The starting design is a nanobody (VHH) modelled against a ubiquinone-binding protein from Hahellaceae, of which the sequence here may be a single domain.

Target sequence: MRTPMQMFELVNDVEAYPKFLPWCRQVAVLSAGERAMTASLTVGKGRVLHSFTTRNTLSPHESIHMQLVDGPLSRLQGTWQFKPLGAEGCRVTLSLDYGLSGRLSSFAAEPLLQSMAGEVMDAFIKRAGELY

Starting design: EVQLVESGGGLVQAGGSLRLSCVASGIITDFNALAWYRQPPGNERDWVATIYGTLILYADSVKGRFTVSRDNAKNTLYLQMNSLEPEDTATYYCWDSNRKIWGQGTLVTVSS

Computed backbone of the complex, before any changes:
């Protein structure tokens, strides 16, 4: 079992993502501040690569809100939430809201996004077991 | 070991312009996320602008007035600052996010 702090720090350490998310090829942190960060993730399977840049608003140990800055989508918002589960545990949720309409490049990205969404929580739980 | 050296700072009147340069002693490419930060006197270091490949981002306070660019052949990052205001007074730092290195800074003073 892992605390909200531990799970928040794991998710917020975006530069580590290529180490344990096989679809994540590269991460660049473009700006960082106390309560915000902007990062670009290059993701893909095989020869198809897409880059997504998000501005992340941080509520330490409680939540991370992600908004699309640049990428092959008409919009993307996401929220990680880290809620205490008993004295020593954490319930982690990820909500994603994205749009593909009006952009040809979005059609190529959607199957990758759906695959990632189905795999992401398991990957982070496994990584937490390796770290903590 | 790669070093970053900023230059071009100085004293300028409000409404004026200044161009800063940041020369890297090593190779920079489109895969380097390069940024400008600034530290106003007595305050924390604030993000100003970043260039990463074709993506360029600005802090809201400088958008429309500042322009970042890069010349990879010269290993140089630029910051063109127009319509300067007294609030832009700060030491300006170059940052390479990949290498996690700062330059030494160049002071910009904007007088009213």
């Amino acid at each position: 079992m892992r605390t909200p702090m531990q799970m928040f720090e794991l998710v917020n350490d975006v530069e580590a993502y290529p180490k344990f998310l096989p679809w994540c090829r590269q991460v660049a942190v473009l700006s960082a501040g106390e309560r915000a960060m902007t990062a670009s993730l290059t993701v893909g399977k095989g020869r198809v690569l897409h880059s997504f840049t998000t501005r992340n608003t941080l509520s330490p140990h409680e939540s991370i809100h992600m908004q699309l800055v640049d990428g092959p989508l008409s919009r993307l918002q996401g929220t990680w939430q880290f809620k205490p589960l008993g004295a020593e545990g954490c319930r982690v949720t990820l909500s994603l809201d994205y749009g593909l309409s009006g952009r040809l490049s979005s059609f190529a990205a959607e199957p990758l996004l759906q695959s990632m969404a189905g795999e992401v929580m398991d990957a982070f739980i496994k990584r937490a077991g390796e770290l903590y | 070991e790669v070093q970053l050296v900023e230059s071009g700072g100085g004293l300028v009147q409000a409404g004026g312009s200044l161009r800063l340069s940041c020369v890297a002693s090593g190779i920079i490419t489109d895969f380097n996320a390069l940024a400008w930060y600034r530290q106003p006197p007595g305050n924390e270091r604030d993000w100003v602008a970043t260039i990463y490949g074709t993506l360029i981002l600005y802090a809201d306070s400088v958008k429309g007035r500042f322009t970042v660019s890069r010349d990879n052949a010269k290993n140089t990052l630029y910051l063109q600052m127009n319509s300067l205001e007294p609030e832009d007074t700060a030491t300006y730092y170059c940052w390479d996010s990949n290498r996690k290195i700062w330059g030494q800074g160049t002071l910009v003073t904007v007088s009213s």

Residues are numbered sequentially along each chain, not by an antibody scheme. All structures here are computed, and every change in binding reflects how a prediction model rates the variant's interface, not a measurement.

The nanobody sits mainly against the target's strands. In its CDR2, Thr50, Tyr52 and Leu57 gather around target Leu30, while Leu55 rests on target Thr53 and Asp70. From the framework, Tyr37 hydrogen-bonds to the backbone of target Ala32, and Trp47 lies against target Ser31. In CDR3, Ser97 hydrogen-bonds to the backbone of target Val29, and Lys100 forms a salt bridge with Glu15 on a target helix. This is the initial working design, against which variants are compared until one replaces it.

The first variant is p.Tyr52Lys + p.Leu57Phe + p.Ser97Asp. Besides touching target Leu30, as Leu57 does, Tyr52 hydrogen-bonds to target Gln26 and covers Ala28 and Ser40; Ser97 holds the target's Val29 backbone. Predicted affinity is far lower, and the model finds no reliable pose. A charged lysine may suit the partly nonpolar patch poorly, and aspartate may be repelled by target Glu15, but the three swaps cannot be separated here.

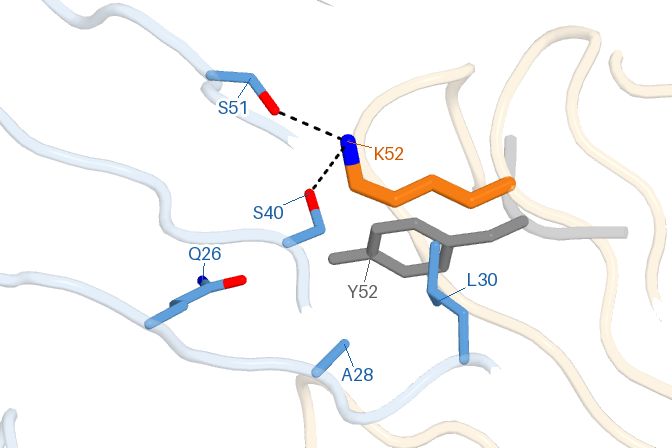
The p.Tyr52Lys swap near target Gln26, Ala28, Leu30 and Ser40, with the old side chain gray, the new one orange and target residues blue. Dashes in these pictures mark polar contacts in a single prediction; the discussion ignores those that don't recur across predictions.

Next, p.Tyr52Leu + p.Leu57Asn replaces two residues that lie against target Leu30. This is a much poorer predicted binder, with no dependable placement. Leucine cannot make the tyrosine's hydrogen bond, and asparagine puts a polar amide beside a hydrophobic side chain, so either could contribute.

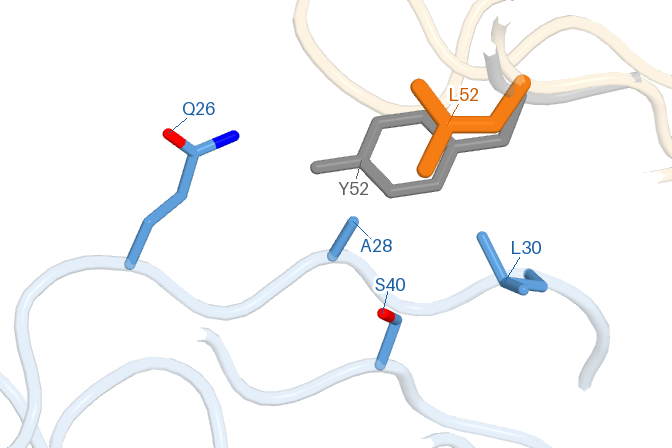
The p.Tyr52Leu swap, laid onto the earlier design's pose, with target Gln26, Ala28, Leu30 and Ser40.

On its own, p.Leu57Phe exchanges the leucine touching target Leu30 for an aromatic residue. The variant ranks far lower and cannot be docked with confidence. Both residues are hydrophobic, so the likely trouble is shape: a broad, rigid ring may not fit here. This swap could have been enough to account for the first variant's result.

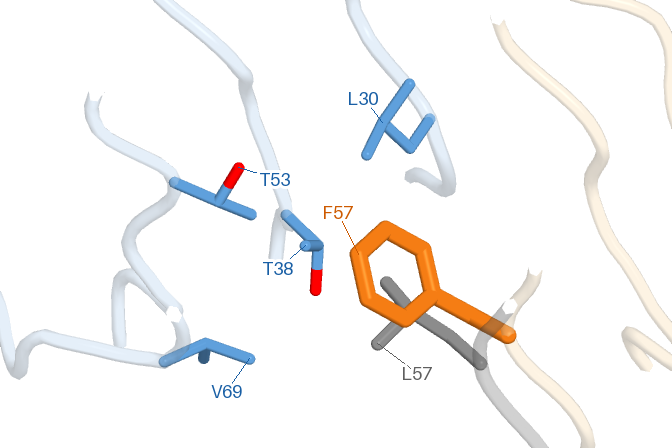
The p.Leu57Phe swap beside target Leu30, Thr38, Thr53 and Val69.

The variant p.Thr50Ser + p.Leu57Ile alters two neighbours of target Leu30, one of which, Thr50, also hydrogen-bonds to its backbone. The pair is predicted to boost binding and becomes the working design. Ser50 keeps both the bond and the packing, while Ile57 touches target Thr38 as well as Leu30. Dropping a methyl group at one position and moving a branch at the other may give a snugger fit, though neither swap can be credited alone.

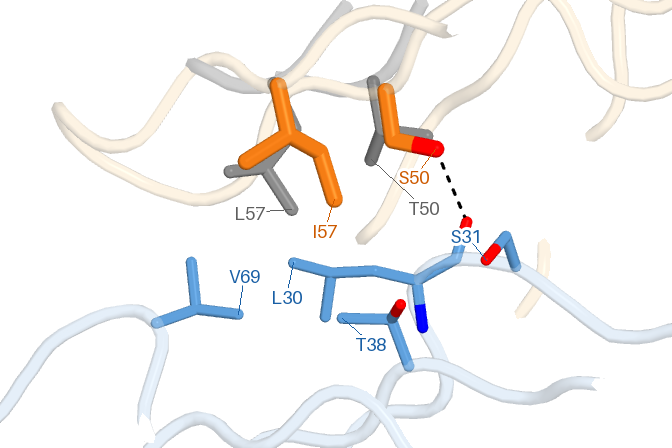
The p.Thr50Ser and p.Leu57Ile swaps with target Leu30, Ser31, Thr38 and Val69.

In p.Ser50Val + p.Ile57Tyr + p.Ser97Asn, the outgoing residues are the two serines bonded to the target backbone and the isoleucine on target Leu30 and Thr38. Predicted affinity falls sharply, and the pose becomes uncertain. Valine has no hydroxyl to offer the backbone, and tyrosine brings a ring back to position 57. The part played by Asn97 is unknown.

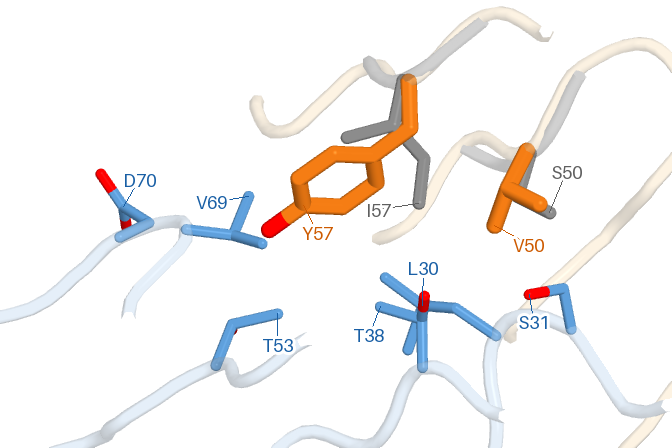
The p.Ser50Val and p.Ile57Tyr swaps, overlaid on the earlier design's pose, near target Leu30, Ser31, Thr38 and Val69.

With p.Tyr52Gln + p.Ile57Leu, the tyrosine spanning target Gln26, Ala28, Leu30 and Ser40 is replaced, and the isoleucine on Leu30 and Thr38 reverts to leucine. The result ranks much lower, without a trustworthy pose. Since the starting design accommodates Leu57, suspicion falls mostly on glutamine, which can hydrogen-bond but lacks a ring's packing surface.

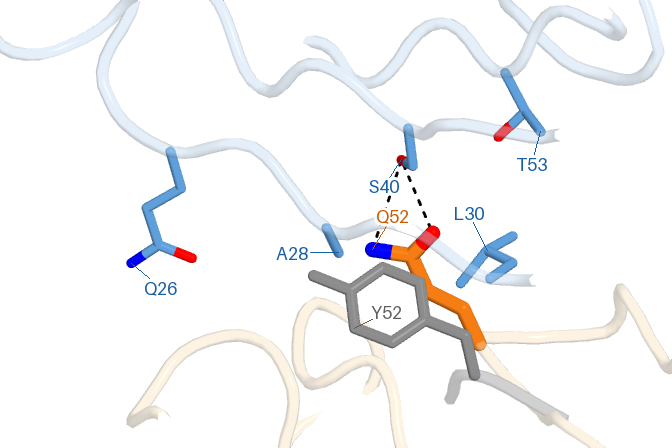
The p.Tyr52Gln swap among target Gln26, Ala28, Leu30, Ser40 and Thr53.

The variant p.Ala35Pro + p.Ser50Gly changes a CDR1 alanine that only grazes target Leu30 and the serine bonded to that residue's backbone. It is predicted to diminish binding greatly, and no clear binding mode emerges. Glycine removes the hydroxyl, while proline may distort the nanobody's own strand.

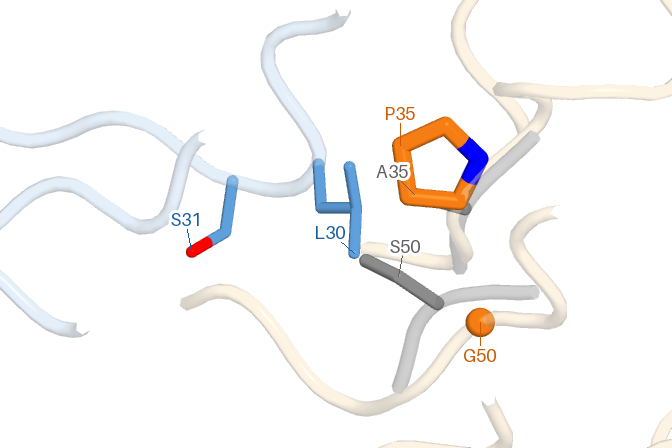
The p.Ala35Pro and p.Ser50Gly swaps, placed on the earlier design's pose, with target Leu30 and Ser31.

Then p.Asp30Asn + p.Phe31Asn + p.Thr54Ser changes two residues in the nanobody's CDR1 and one in CDR2, none in steady contact with the target. This is a better predicted binder, and all three swaps join the working design. The new residues make no lasting contact either, so the contacts do not explain the gain. An effect on loop shape is possible.

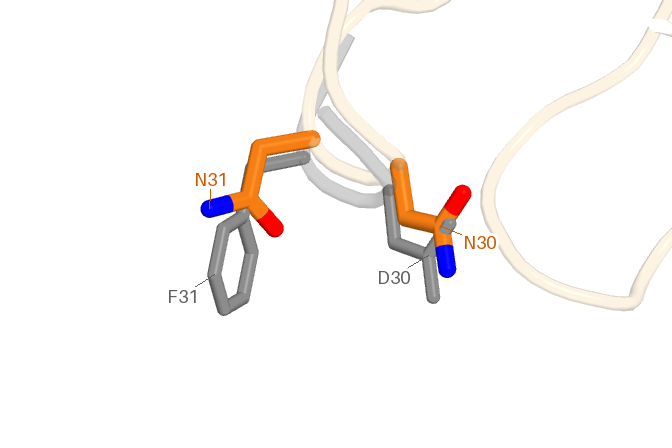
The binder's p.Asp30Asn and p.Phe31Asn swaps, with no target residue close enough to be drawn.

The single swap p.Ser97Gly removes the CDR3 side chain at the position hydrogen-bonded to the backbone of target Val29. Predicted affinity is higher, and the working design takes on Gly97. The glycine merely brushes target Glu15 and Val29. Elsewhere, binder Ala33 now packs against target Leu30, while binder Leu55 loses a contact it had made with that residue. A smaller, more flexible residue may let the nanobody settle differently, outweighing the lost bond.

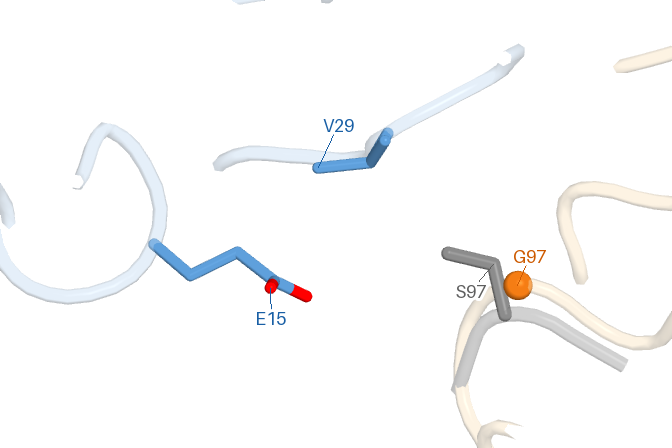
The p.Ser97Gly swap next to target Glu15 and Val29.

In CDR2, p.Tyr58Gln replaces a tyrosine that has no consistent contact with the target. The variant ranks about level, and the working design keeps Tyr58. Glutamine makes no steady contact either, which fits a position outside the interface.

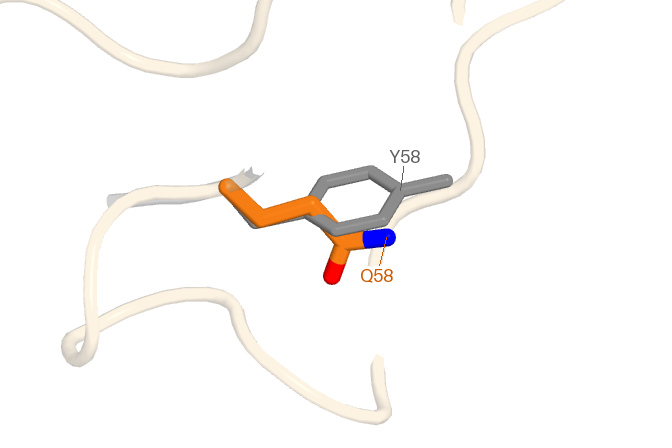
The p.Tyr58Gln swap, with no target residue near enough to be shown.

The pair p.Ala35Gly + p.Lys100Pro replaces the alanine at the edge of target Leu30 and the lysine paired with target Glu15. Predicted affinity is much lower. Neither new residue holds a contact with the target. Losing the salt bridge is a plausible cause, but both swaps also change backbone flexibility, and neither is tested alone.

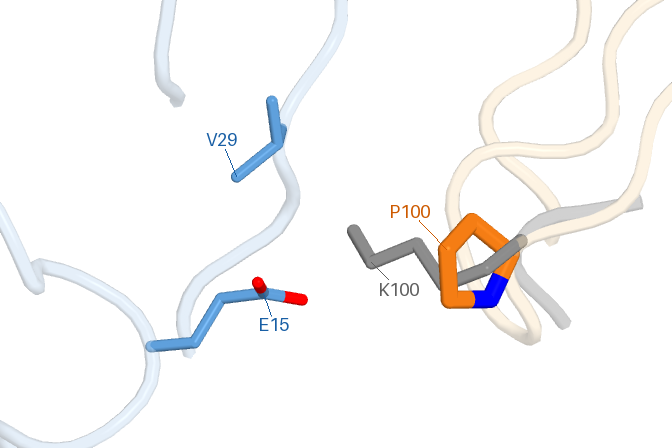
The p.Lys100Pro swap with target Glu15 and Val29.

The variant p.Tyr52Met + p.Ile57Met + p.Gly97His changes two residues packed against target Leu30, along with the glycine that skims target Glu15 and Val29. It is a far poorer predicted binder, and the model cannot place it reliably. Flexible methionines may fail to reproduce the shapes they replace, and histidine may crowd a spot where glycine is preferred to serine.

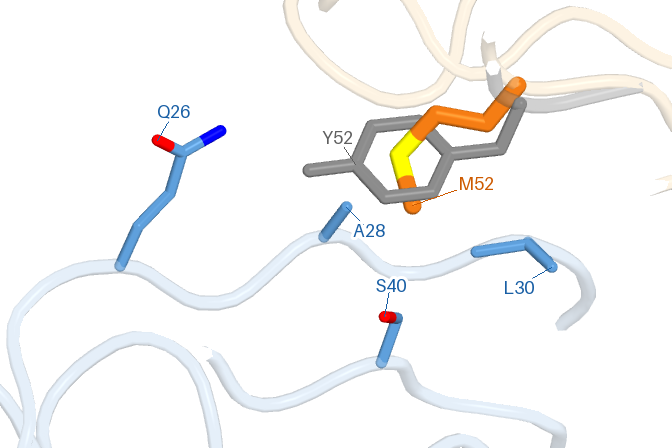
The p.Tyr52Met swap, superimposed on the earlier design's pose, with target Gln26, Ala28, Leu30 and Ser40.

Taken alone, p.Tyr52Met removes the ring that covers target Ala28, Leu30 and Ser40 and the hydroxyl that can bond to Gln26. The variant ranks lower, though less severely than the preceding triple. Met52 still packs on target Ala28 and Leu30, but the Gln26 bond and Ser40 contact are gone. Hydrophobic bulk seems to do only part of tyrosine's job, and the triple's larger drop probably involves its other swaps.

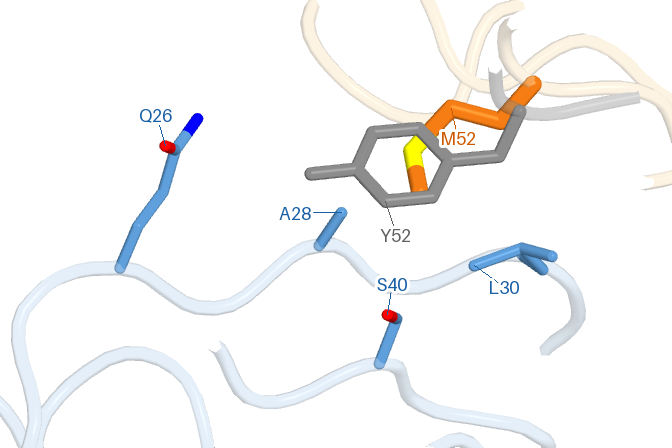
The lone p.Tyr52Met swap facing target Gln26, Ala28, Leu30 and Ser40.

The swap p.Ser50His replaces the small residue that both touches target Leu30 and bonds to its backbone. It is predicted to diminish binding severely, leaving no credible pose. Histidine can hydrogen-bond, but its ring is probably too large for a space that takes serine or threonine.

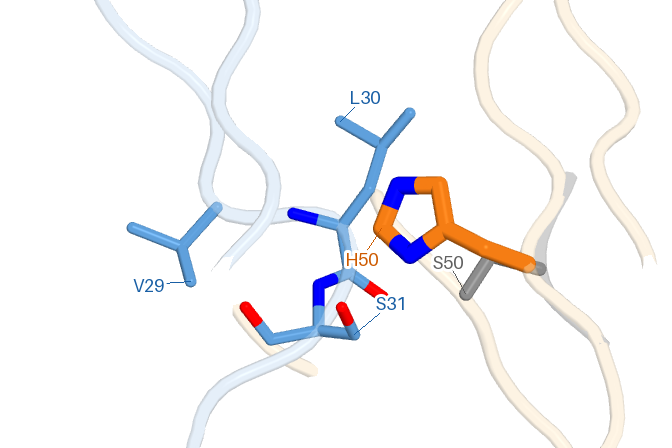
The p.Ser50His swap, set on the earlier design's pose, near target Val29, Leu30 and Ser31.

In p.Ala35Tyr + p.Tyr52Gly, an alanine in light contact with target Leu30 gains a ring, and the tyrosine reaching from target Gln26 to Ser40 loses its side chain. The variant ranks far lower, with its placement unresolved. Glycine gives up the tyrosine's packing and hydrogen bond, and Tyr35 may add crowding instead of compensating.

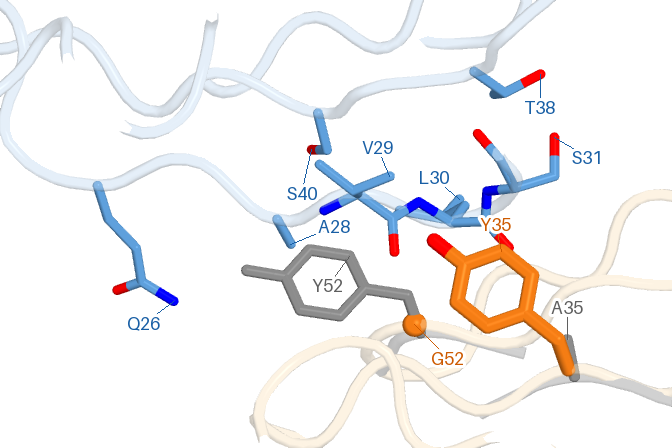
The p.Ala35Tyr and p.Tyr52Gly swaps, laid onto the earlier design's pose, with target residues including Gln26, Ala28, Leu30 and Ser40.

The best design overall is p.Asp30Asn + p.Phe31Asn + p.Thr50Ser + p.Thr54Ser + p.Leu57Ile + p.Ser97Gly. It is a far better predicted binder than the start, and its modelled interface is confident.

Final design: EVQLVESGGGLVQAGGSLRLSCVASGIITNNNALAWYRQPPGNERDWVASIYGSLIIYADSVKGRFTVSRDNAKNTLYLQMNSLEPEDTATYYCWDGNRKIWGQGTLVTVSS

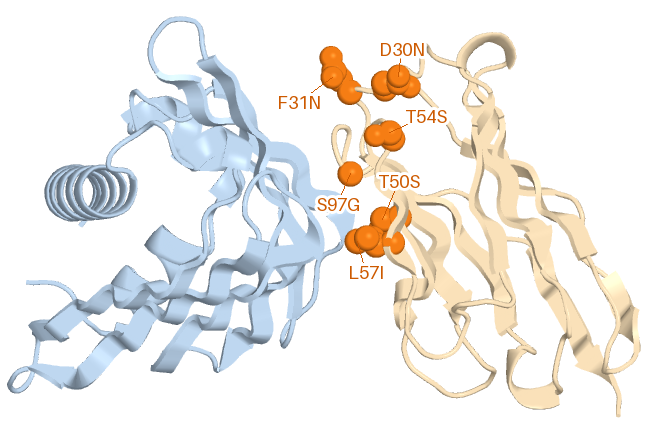
The whole final complex, with the target pale blue, the binder pale orange and the side chains that differ from the start as orange spheres.

For this target, the predictions favor a close fit around its Leu30, supplied by binder Ala33, Ser50, Tyr52 and Ile57. Position 50 appears to need a small hydroxyl side chain that reaches the target backbone. Position 52 does best with tyrosine, which combines packing with a bond to target Gln26. Position 57 suits a branched aliphatic residue, and position 97 prefers glycine to serine.

Binder Ala35 and the salt bridge from Lys100 to target Glu15 are worth retaining, though the evidence comes only from combined swaps. Binder Tyr37, Trp47, Leu55 and Trp95, which lies on target Val29 and Ser31, complete the modelled interface but are untested. The predictions argue against rings at positions 50 and 57 and against giving up Tyr52. Loop residues that make no steady contact with the target offer more freedom and can still affect predicted affinity.